HigA is the antidote protein of a bacterial toxin–antitoxin pair, or addiction module, here from Pseudomonadota. The site in question is a largely hydrophobic stretch of its helices and neighboring loops, bordered by charged side chains. The binder is an 86-residue minibinder that meets it with its second and third helices.

Target sequence: MKNLEALHPGMVLKTMFLEPLKLSVYRVAKDIHVPQTRLSQIIAGERAITPDTALRLSKYFGLEEIFWLELQAVYDLAKQKALMKEELDAIQPFQPKNL

Starting binder sequence: QEPVNLEEFKEELEEIIEKAKERGPSEEEMVEFVQLMREILERDLKRAKTIEEKIEVINIAAEEFLKFKKWFAEKLEEEEEEEEEQ

Modelled complex:
Amino acid sequence: MKNLEALHPGMVLKTMFLEPLKLSVYRVAKDIHVPQTRLSQIIAGERAITPDTALRLSKYFGLEEIFWLELQAVYDLAKQKALMKEELDAIQPFQPKNL
Amino acid sequence: QEPVNLEEFKEELEEIIEKAKERGPSEEEMVEFVQLMREILERDLKRAKTIEEKIEVINIAAEEFLKFKKWFAEKLEEEEEEEEEQ
């Protein structure tokens, strides 16, 4: 299997939506009523997709409301897990007694 | 709910790509292709239970989109060459 690195959701937006559909950042930003720089930064991997932007994009592309935030969470969690693996390994899960 | 099967997911996307290739390179077919792959991607993201599984689903989809994009660009170049010969 391939080496696992999480894709920024902006890369997903670019490669699976904008490029195949020949949509410009300008056109999408205009149609969903957000600043063009917001989408440019998202596509460049410099900016997170917030709930506001996520709902607009999901409506525009006909996706479930959770789609973009799920991608963002996967990306954020993958990065955070790599940064704090030892700290997470030190946390003992809650252990309720059977008694 | 069925668990994610990454090999079946990849094969299903590849089958869609092969069908799109049989019909030729057009914008209408790209739209249909994207819609089908989107539906499959959403379905299997729900089936994936762990972050690692979700990463694999997303990465497989991205790779398949890149393969199709490359093929599509090559076919457009071939059609332009044929038109120049006429």

All structures and outcomes here are computed rather than measured, so every effect on binding is a prediction. Each variant is made from the running best, initially the starting binder, and compared with it.

## A62V

The binder's Ala62, in helix 3, only grazes the target's Leu7 and Met16. If we introduce A62V, should we expect the binder to improve?

No, expect no meaningful change. Valine rests more fully against both target residues, but the binder's Ile58 loses its own contact with Leu7, so the gain may amount to a trade. The edit is not kept.

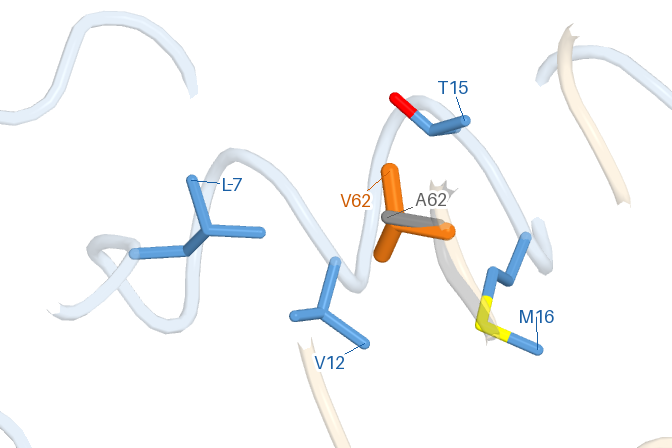
A62V beside target Leu7, Val12, Thr15 and Met16, with the old side chain in gray, the new one in orange and the target's residues in blue. The close-ups each come from a single predicted structure, whose polar contacts are dashed; the text goes by what most predictions agree on, which may be fewer bonds.

## I51M + I55L

In binder helix 3, Ile51 lies against the target's Val74, Leu77 and Ala78, and Ile55 against its Leu4 and Ala6. Is I51M + I55L a good idea or a bad one for binding?

A bad one, as predicted binding drops sharply. The model cannot place this variant reliably, so there are no new contacts to read. Both replacements are hydrophobic, which suggests that shape matters at one or both positions. Neither edit is carried forward.

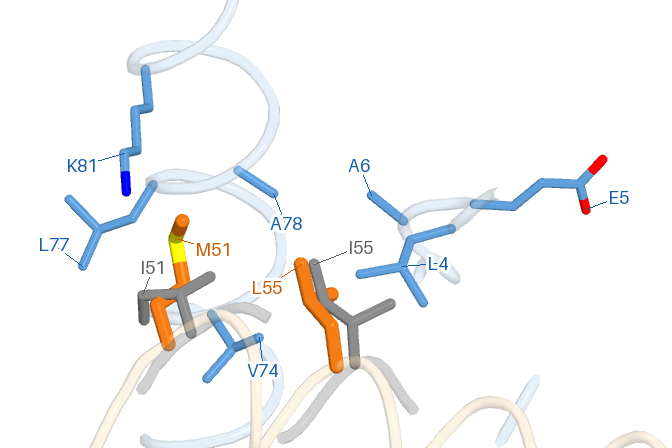
I51M + I55L with target Leu4, Ala6, Val74, Leu77 and Ala78.

## I55K + I58L

One turn along from Ile55 and its target partners Leu4 and Ala6, the binder's Ile58 touches target Leu7 and Leu71. How would binding shift if the binder took on I55K + I58L?

It is predicted to weaken greatly, and no dependable bound arrangement emerges. A charged lysine among nonpolar neighbors is a plausible cause, though the change at position 58 may contribute. The starting binder remains the running best.

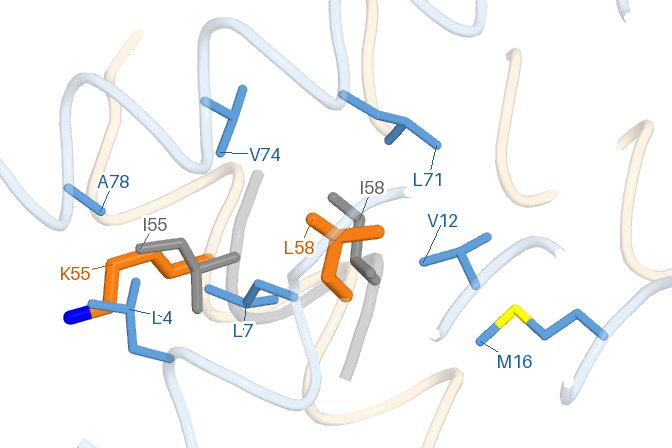
I55K + I58L among target Leu4, Leu7, Leu71 and Val74.

## M30F + E63V

The binder's Met30, in helix 2, leans on target Pro20, while its Glu63, in helix 3, has no lasting contact with the target. Does M30F + E63V compromise recognition?

No, predicted recognition is essentially unaffected. Phe30 still meets Pro20, Val63 stays out of the interface, and some packing is lost elsewhere. The aromatic ring seems to offer the proline little that methionine does not, and the pair is set aside.

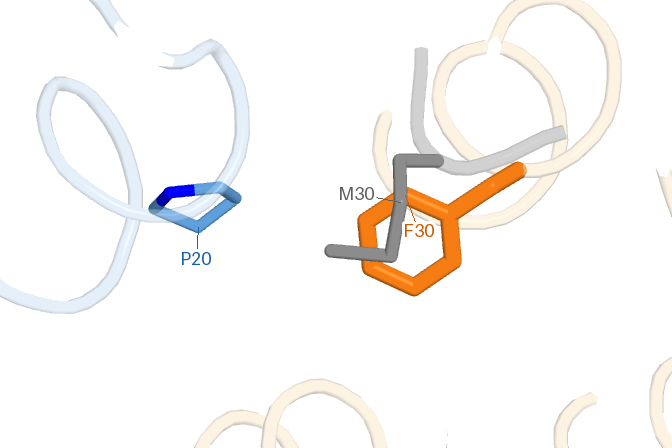
M30F next to target Pro20.

## V31L + K54L

Val31 in binder helix 2 touches target Leu21. Lys54 in binder helix 3 lies along target Glu70 and Val74, forming a salt bridge with the glutamate. Put plainly, does V31L + K54L help or harm binding?

It harms predicted binding severely, leaving the binder without a trustworthy placement. Leucine cannot pair with Glu70's charge, which may explain the loss, but this variant does not separate the two edits. Both are dropped.

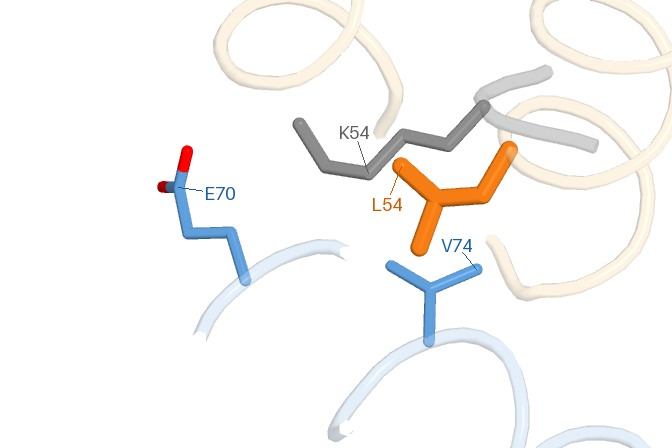
K54L with target Glu70 and Val74.

## K54Y

This time the binder's Lys54, with its salt bridge to target Glu70 and its contact with Val74, changes alone. If we introduce K54Y, should we expect an improvement?

No, expect a steep decline. Tyrosine packs against target Glu70, Leu71 and Val74, but the salt bridge is gone and the binder's Ile51 no longer reaches Val74. Both variants that replace this lysine fare badly, so its positive charge probably supplies something that packing cannot. Lys54 stays.

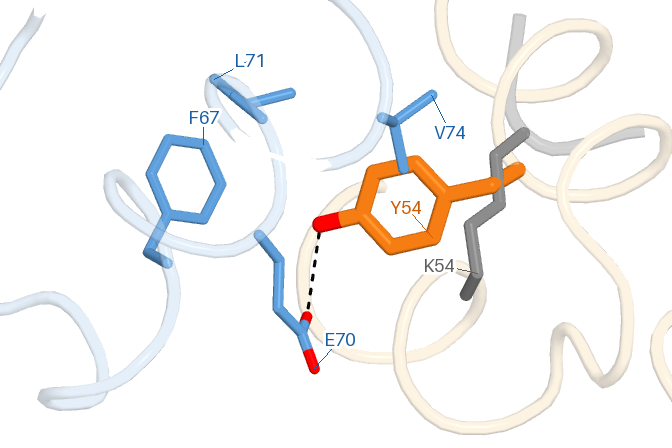
K54Y with target Phe67, Glu70, Leu71 and Val74.

## E56Y

The binder's Glu56, in helix 3, rests on Leu4 near the target's N terminus. Is E56Y a good or a bad idea for binding?

Neither, really, as computed binding holds steady. Tyrosine keeps the Leu4 contact and reaches target Met1, while the binder's Ile51 loses target Ala78. Chain ends are often mobile, so extra contact there may be worth little. The edit is not adopted.

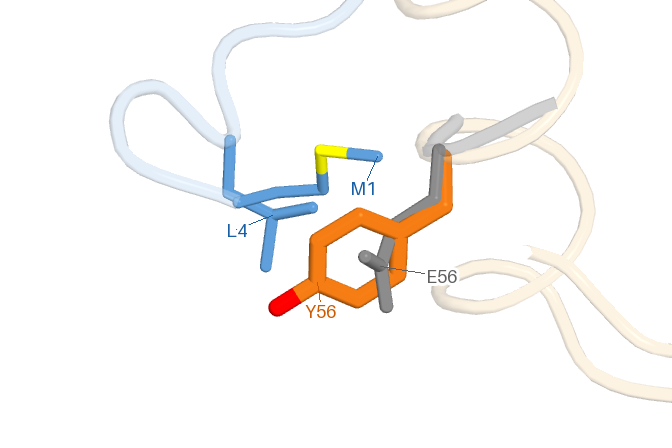
E56Y near target Met1 and Leu4.

## V31S + E56M

The binder's Val31 touches target Leu21, and its Glu56 touches target Leu4. How would binding shift with V31S + E56M?

By the prediction, it would hardly shift. Ser31 only brushes Leu21, and Met56 leaves Leu4 for a faint contact with target Asn3. Since both original contacts fade at no apparent cost, neither seems essential. The running best is unchanged.

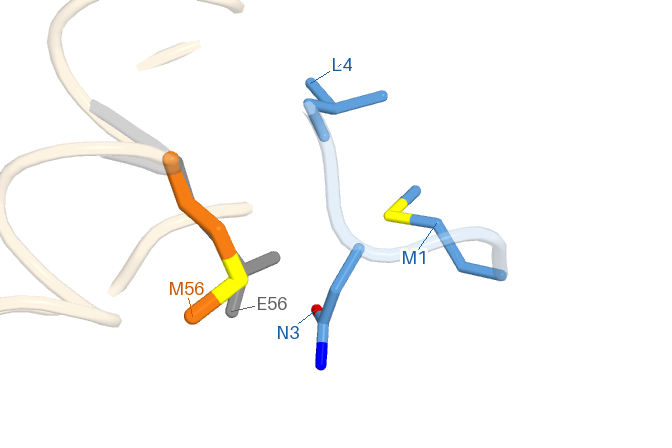
E56M near target Met1, Asn3 and Leu4.

## I55W + K69R

In binder helix 3, Ile55 sits against target Leu4 and Ala6, and Lys69 forms a salt bridge with target Glu19. Does I55W + K69R compromise recognition?

Yes, predicted recognition is badly compromised, and the model settles on no convincing complex. Arginine preserves the positive charge, so the bulky tryptophan is the likelier cause. Every variant altering Ile55 does poorly, though each also carries a second edit. This pair is discarded.

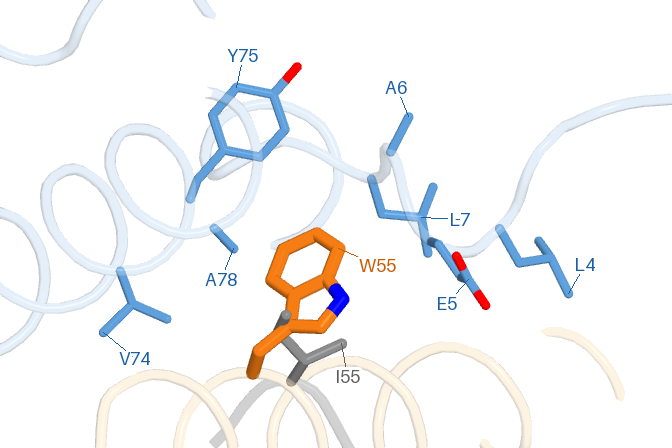
I55W among target Leu4, Ala6, Leu7, Val74, Tyr75 and Ala78.

## R23K + L41F

The binder's Arg23, in helix 1, makes no stable contact with the target, while its Leu41, in helix 2, meets target Phe67. Does R23K + L41F help or harm binding?

It helps, according to the prediction. Phe41 keeps the Phe67 contact and also reaches target Met16, although some other helix 2 packing is lost. Lys23 remains off the interface. The larger ring probably fills hydrophobic space between those target residues, but neither edit is tested alone. Both are carried forward in the new running best.

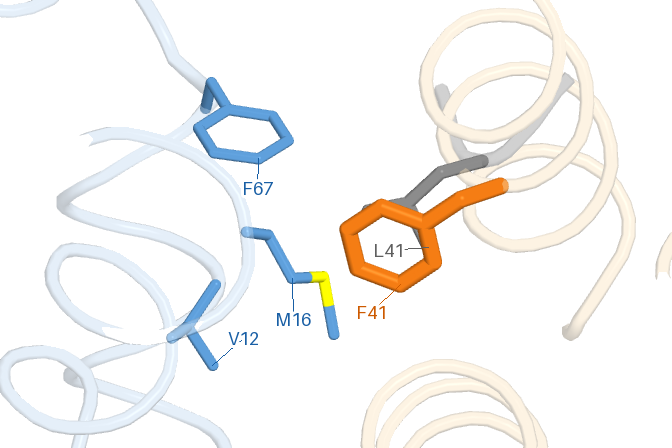
L41F with target Val12, Met16 and Phe67.

## F65M

Phe65, in binder helix 3, presses on target Met16 and Pro20. If we introduce F65M, should we expect the binder to improve?

Yes, an improvement is expected. Methionine touches the same target residues, and the changes appear around it. The binder's Met30 regains target Pro20 and its Val34 picks up target Phe17 and Leu21, while its Arg38 and Ile55 give up some packing. A slimmer, flexible side chain may let helix 2 settle more snugly. F65M joins R23K + L41F in the running best.

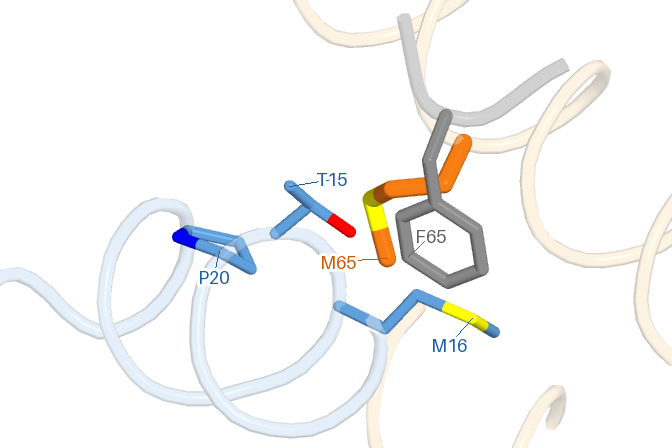
F65M with target Thr15, Met16 and Pro20.

## V31K + A62V

The binder's Val31 rests on target Leu21, and its Ala62 lies just within reach of target Leu7 and Met16. Is V31K + A62V a good idea or a bad one?

A bad one, as modeled binding drops. Lys31 scarcely meets Leu21. Val62 contacts target Leu7, Met11, Val12 and Thr15, while the binder's Phe41 trades target Met16 for Val12. A62V alone and the variant with Ser31 are both neutral on the starting binder, so the cost may come from lysine's charge or from valine disturbing the newer Phe41 packing. Neither edit is kept.

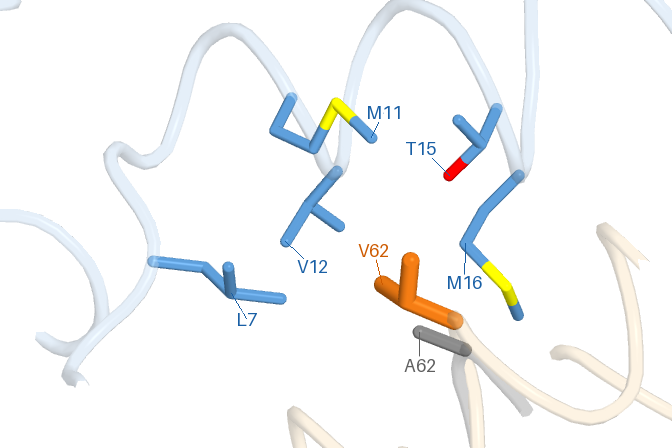
A62V with target Leu7, Met11, Val12, Thr15 and Met16.

## V34G + K46R

In binder helix 2, Val34 nestles among target Phe17, Pro20 and Leu21, and Lys46 forms a salt bridge with target Glu64. How would binding shift if the binder took on V34G + K46R?

It is expected to weaken a great deal. Arg46 keeps the salt bridge, but Gly34 has no steady hold on the target, and the binder's Met30, Val31 and Met37 lose contacts too. Glycine is the probable cause, since it removes a hydrophobic side chain and tends to loosen helices. The running best stands.

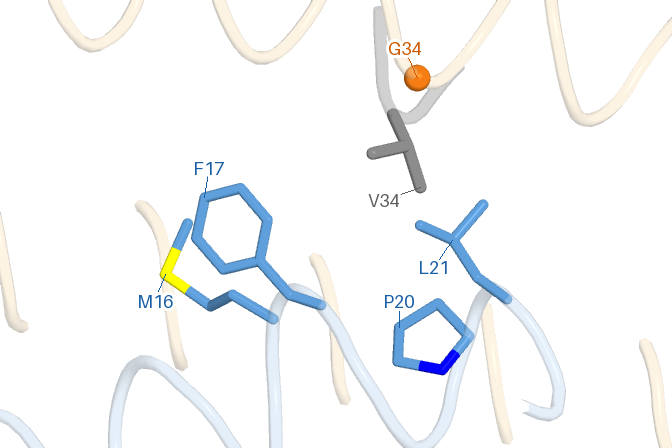
V34G with target Met16, Phe17, Pro20 and Leu21.

## R38I + I51L

Arg38, in binder helix 2, hydrogen-bonds to the backbone of target Phe61 and Gly62 and lies against Gly62 and Leu63. The binder's Ile51 covers target Val74, Leu77 and Ala78. Does R38I + I51L compromise recognition?

No, computed recognition stays about the same. Ile38 gives up the loop contacts and packs against target Phe17, while Leu51 holds Val74 and Leu77 but not Ala78. New hydrophobic contact may offset the missing hydrogen bonds. The edits are not taken up.

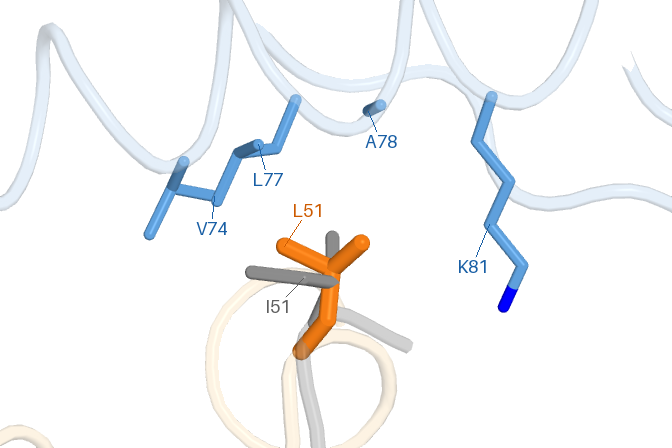
I51L with target Val74, Leu77, Ala78 and Lys81.

## I51F

Here the binder's Ile51, facing target Val74, Leu77 and Ala78, changes by itself. In plain terms, does I51F help or harm binding?

It harms predicted binding. Phenylalanine keeps those partners and adds target Lys81, yet distant contacts disappear, including binder Val31 with target Leu21 and the hydrogen bond from binder Lys69 to the backbone of target Thr15. The ring may be large enough to nudge the whole binder out of position. Ile51 is retained.

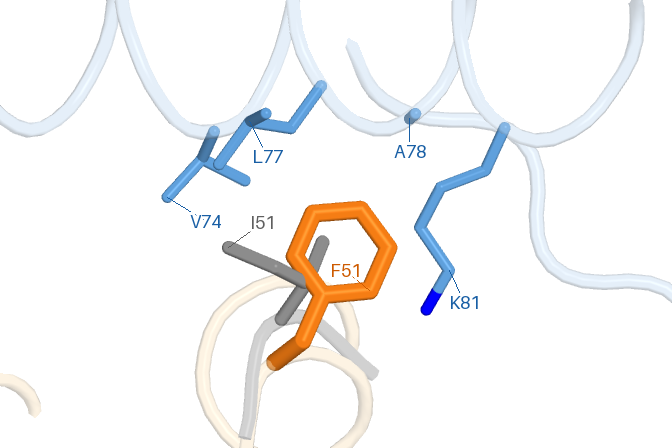
I51F with target Val74, Leu77, Ala78 and Lys81.

## R38I + A62V

The binder's Arg38 engages the target loop from Phe61 to Leu63, and its Ala62 lightly touches target Leu7 and Met16. If we introduce R38I + A62V, should we expect an improvement?

No, expect little change. Ile38 again finds target Phe17, and Val62 meets target Leu7, Thr15 and Met16, while the binder's Met30, Val34 and Met37 lose some packing. The gains and losses seem to cancel, and the pair is not kept.

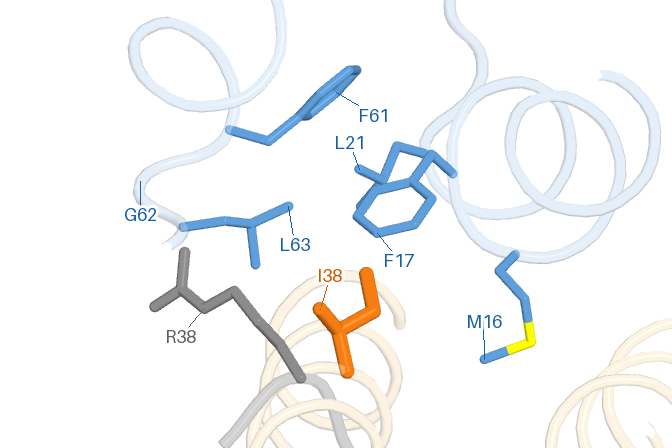
R38I with target Phe17, Phe61, Gly62 and Leu63.

## Which design comes out best?

The overall best carries R23K + L41F + F65M and is predicted to bind far better than the starting binder.

Final binder sequence: QEPVNLEEFKEELEEIIEKAKEKGPSEEEMVEFVQLMREIFERDLKRAKTIEEKIEVINIAAEEMLKFKKWFAEKLEEEEEEEEEQ

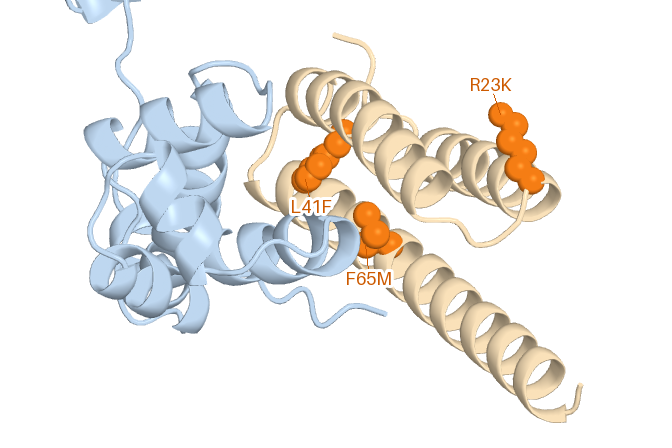
The whole final complex, with the target in pale blue, the binder in pale orange and the side chains that differ from the start as orange spheres.

## What does this target want from a binder?

The predictions favor a closely fitted hydrophobic face across binder helices 2 and 3. That means a compact valine at 34 against target Phe17, Pro20 and Leu21, methionine rather than phenylalanine at 65 against target Met16 and Pro20, and probably an aromatic ring at 41 between target Met16 and Phe67. Isoleucine is the safest choice at binder positions 51, 55 and 58, although leucine appears tolerable at 51.

Among polar contacts, the predictions most clearly favor lysine at binder position 54, paired with target Glu70. The best design also has salt bridges from binder Glu27, Lys46, Glu52 and Lys69 to target Lys22, Glu64, Lys81 and Glu19 respectively, though their individual worth is untested. Binder positions 30, 38, 56 and 63 accept the replacements tried with no predicted gain.

The changes to avoid in the binder are an uncharged residue at 54 and a bulky ring at 51. On the weaker evidence of paired edits, the predictions also disfavor glycine at 34, lysine at 31 and replacing Ile55.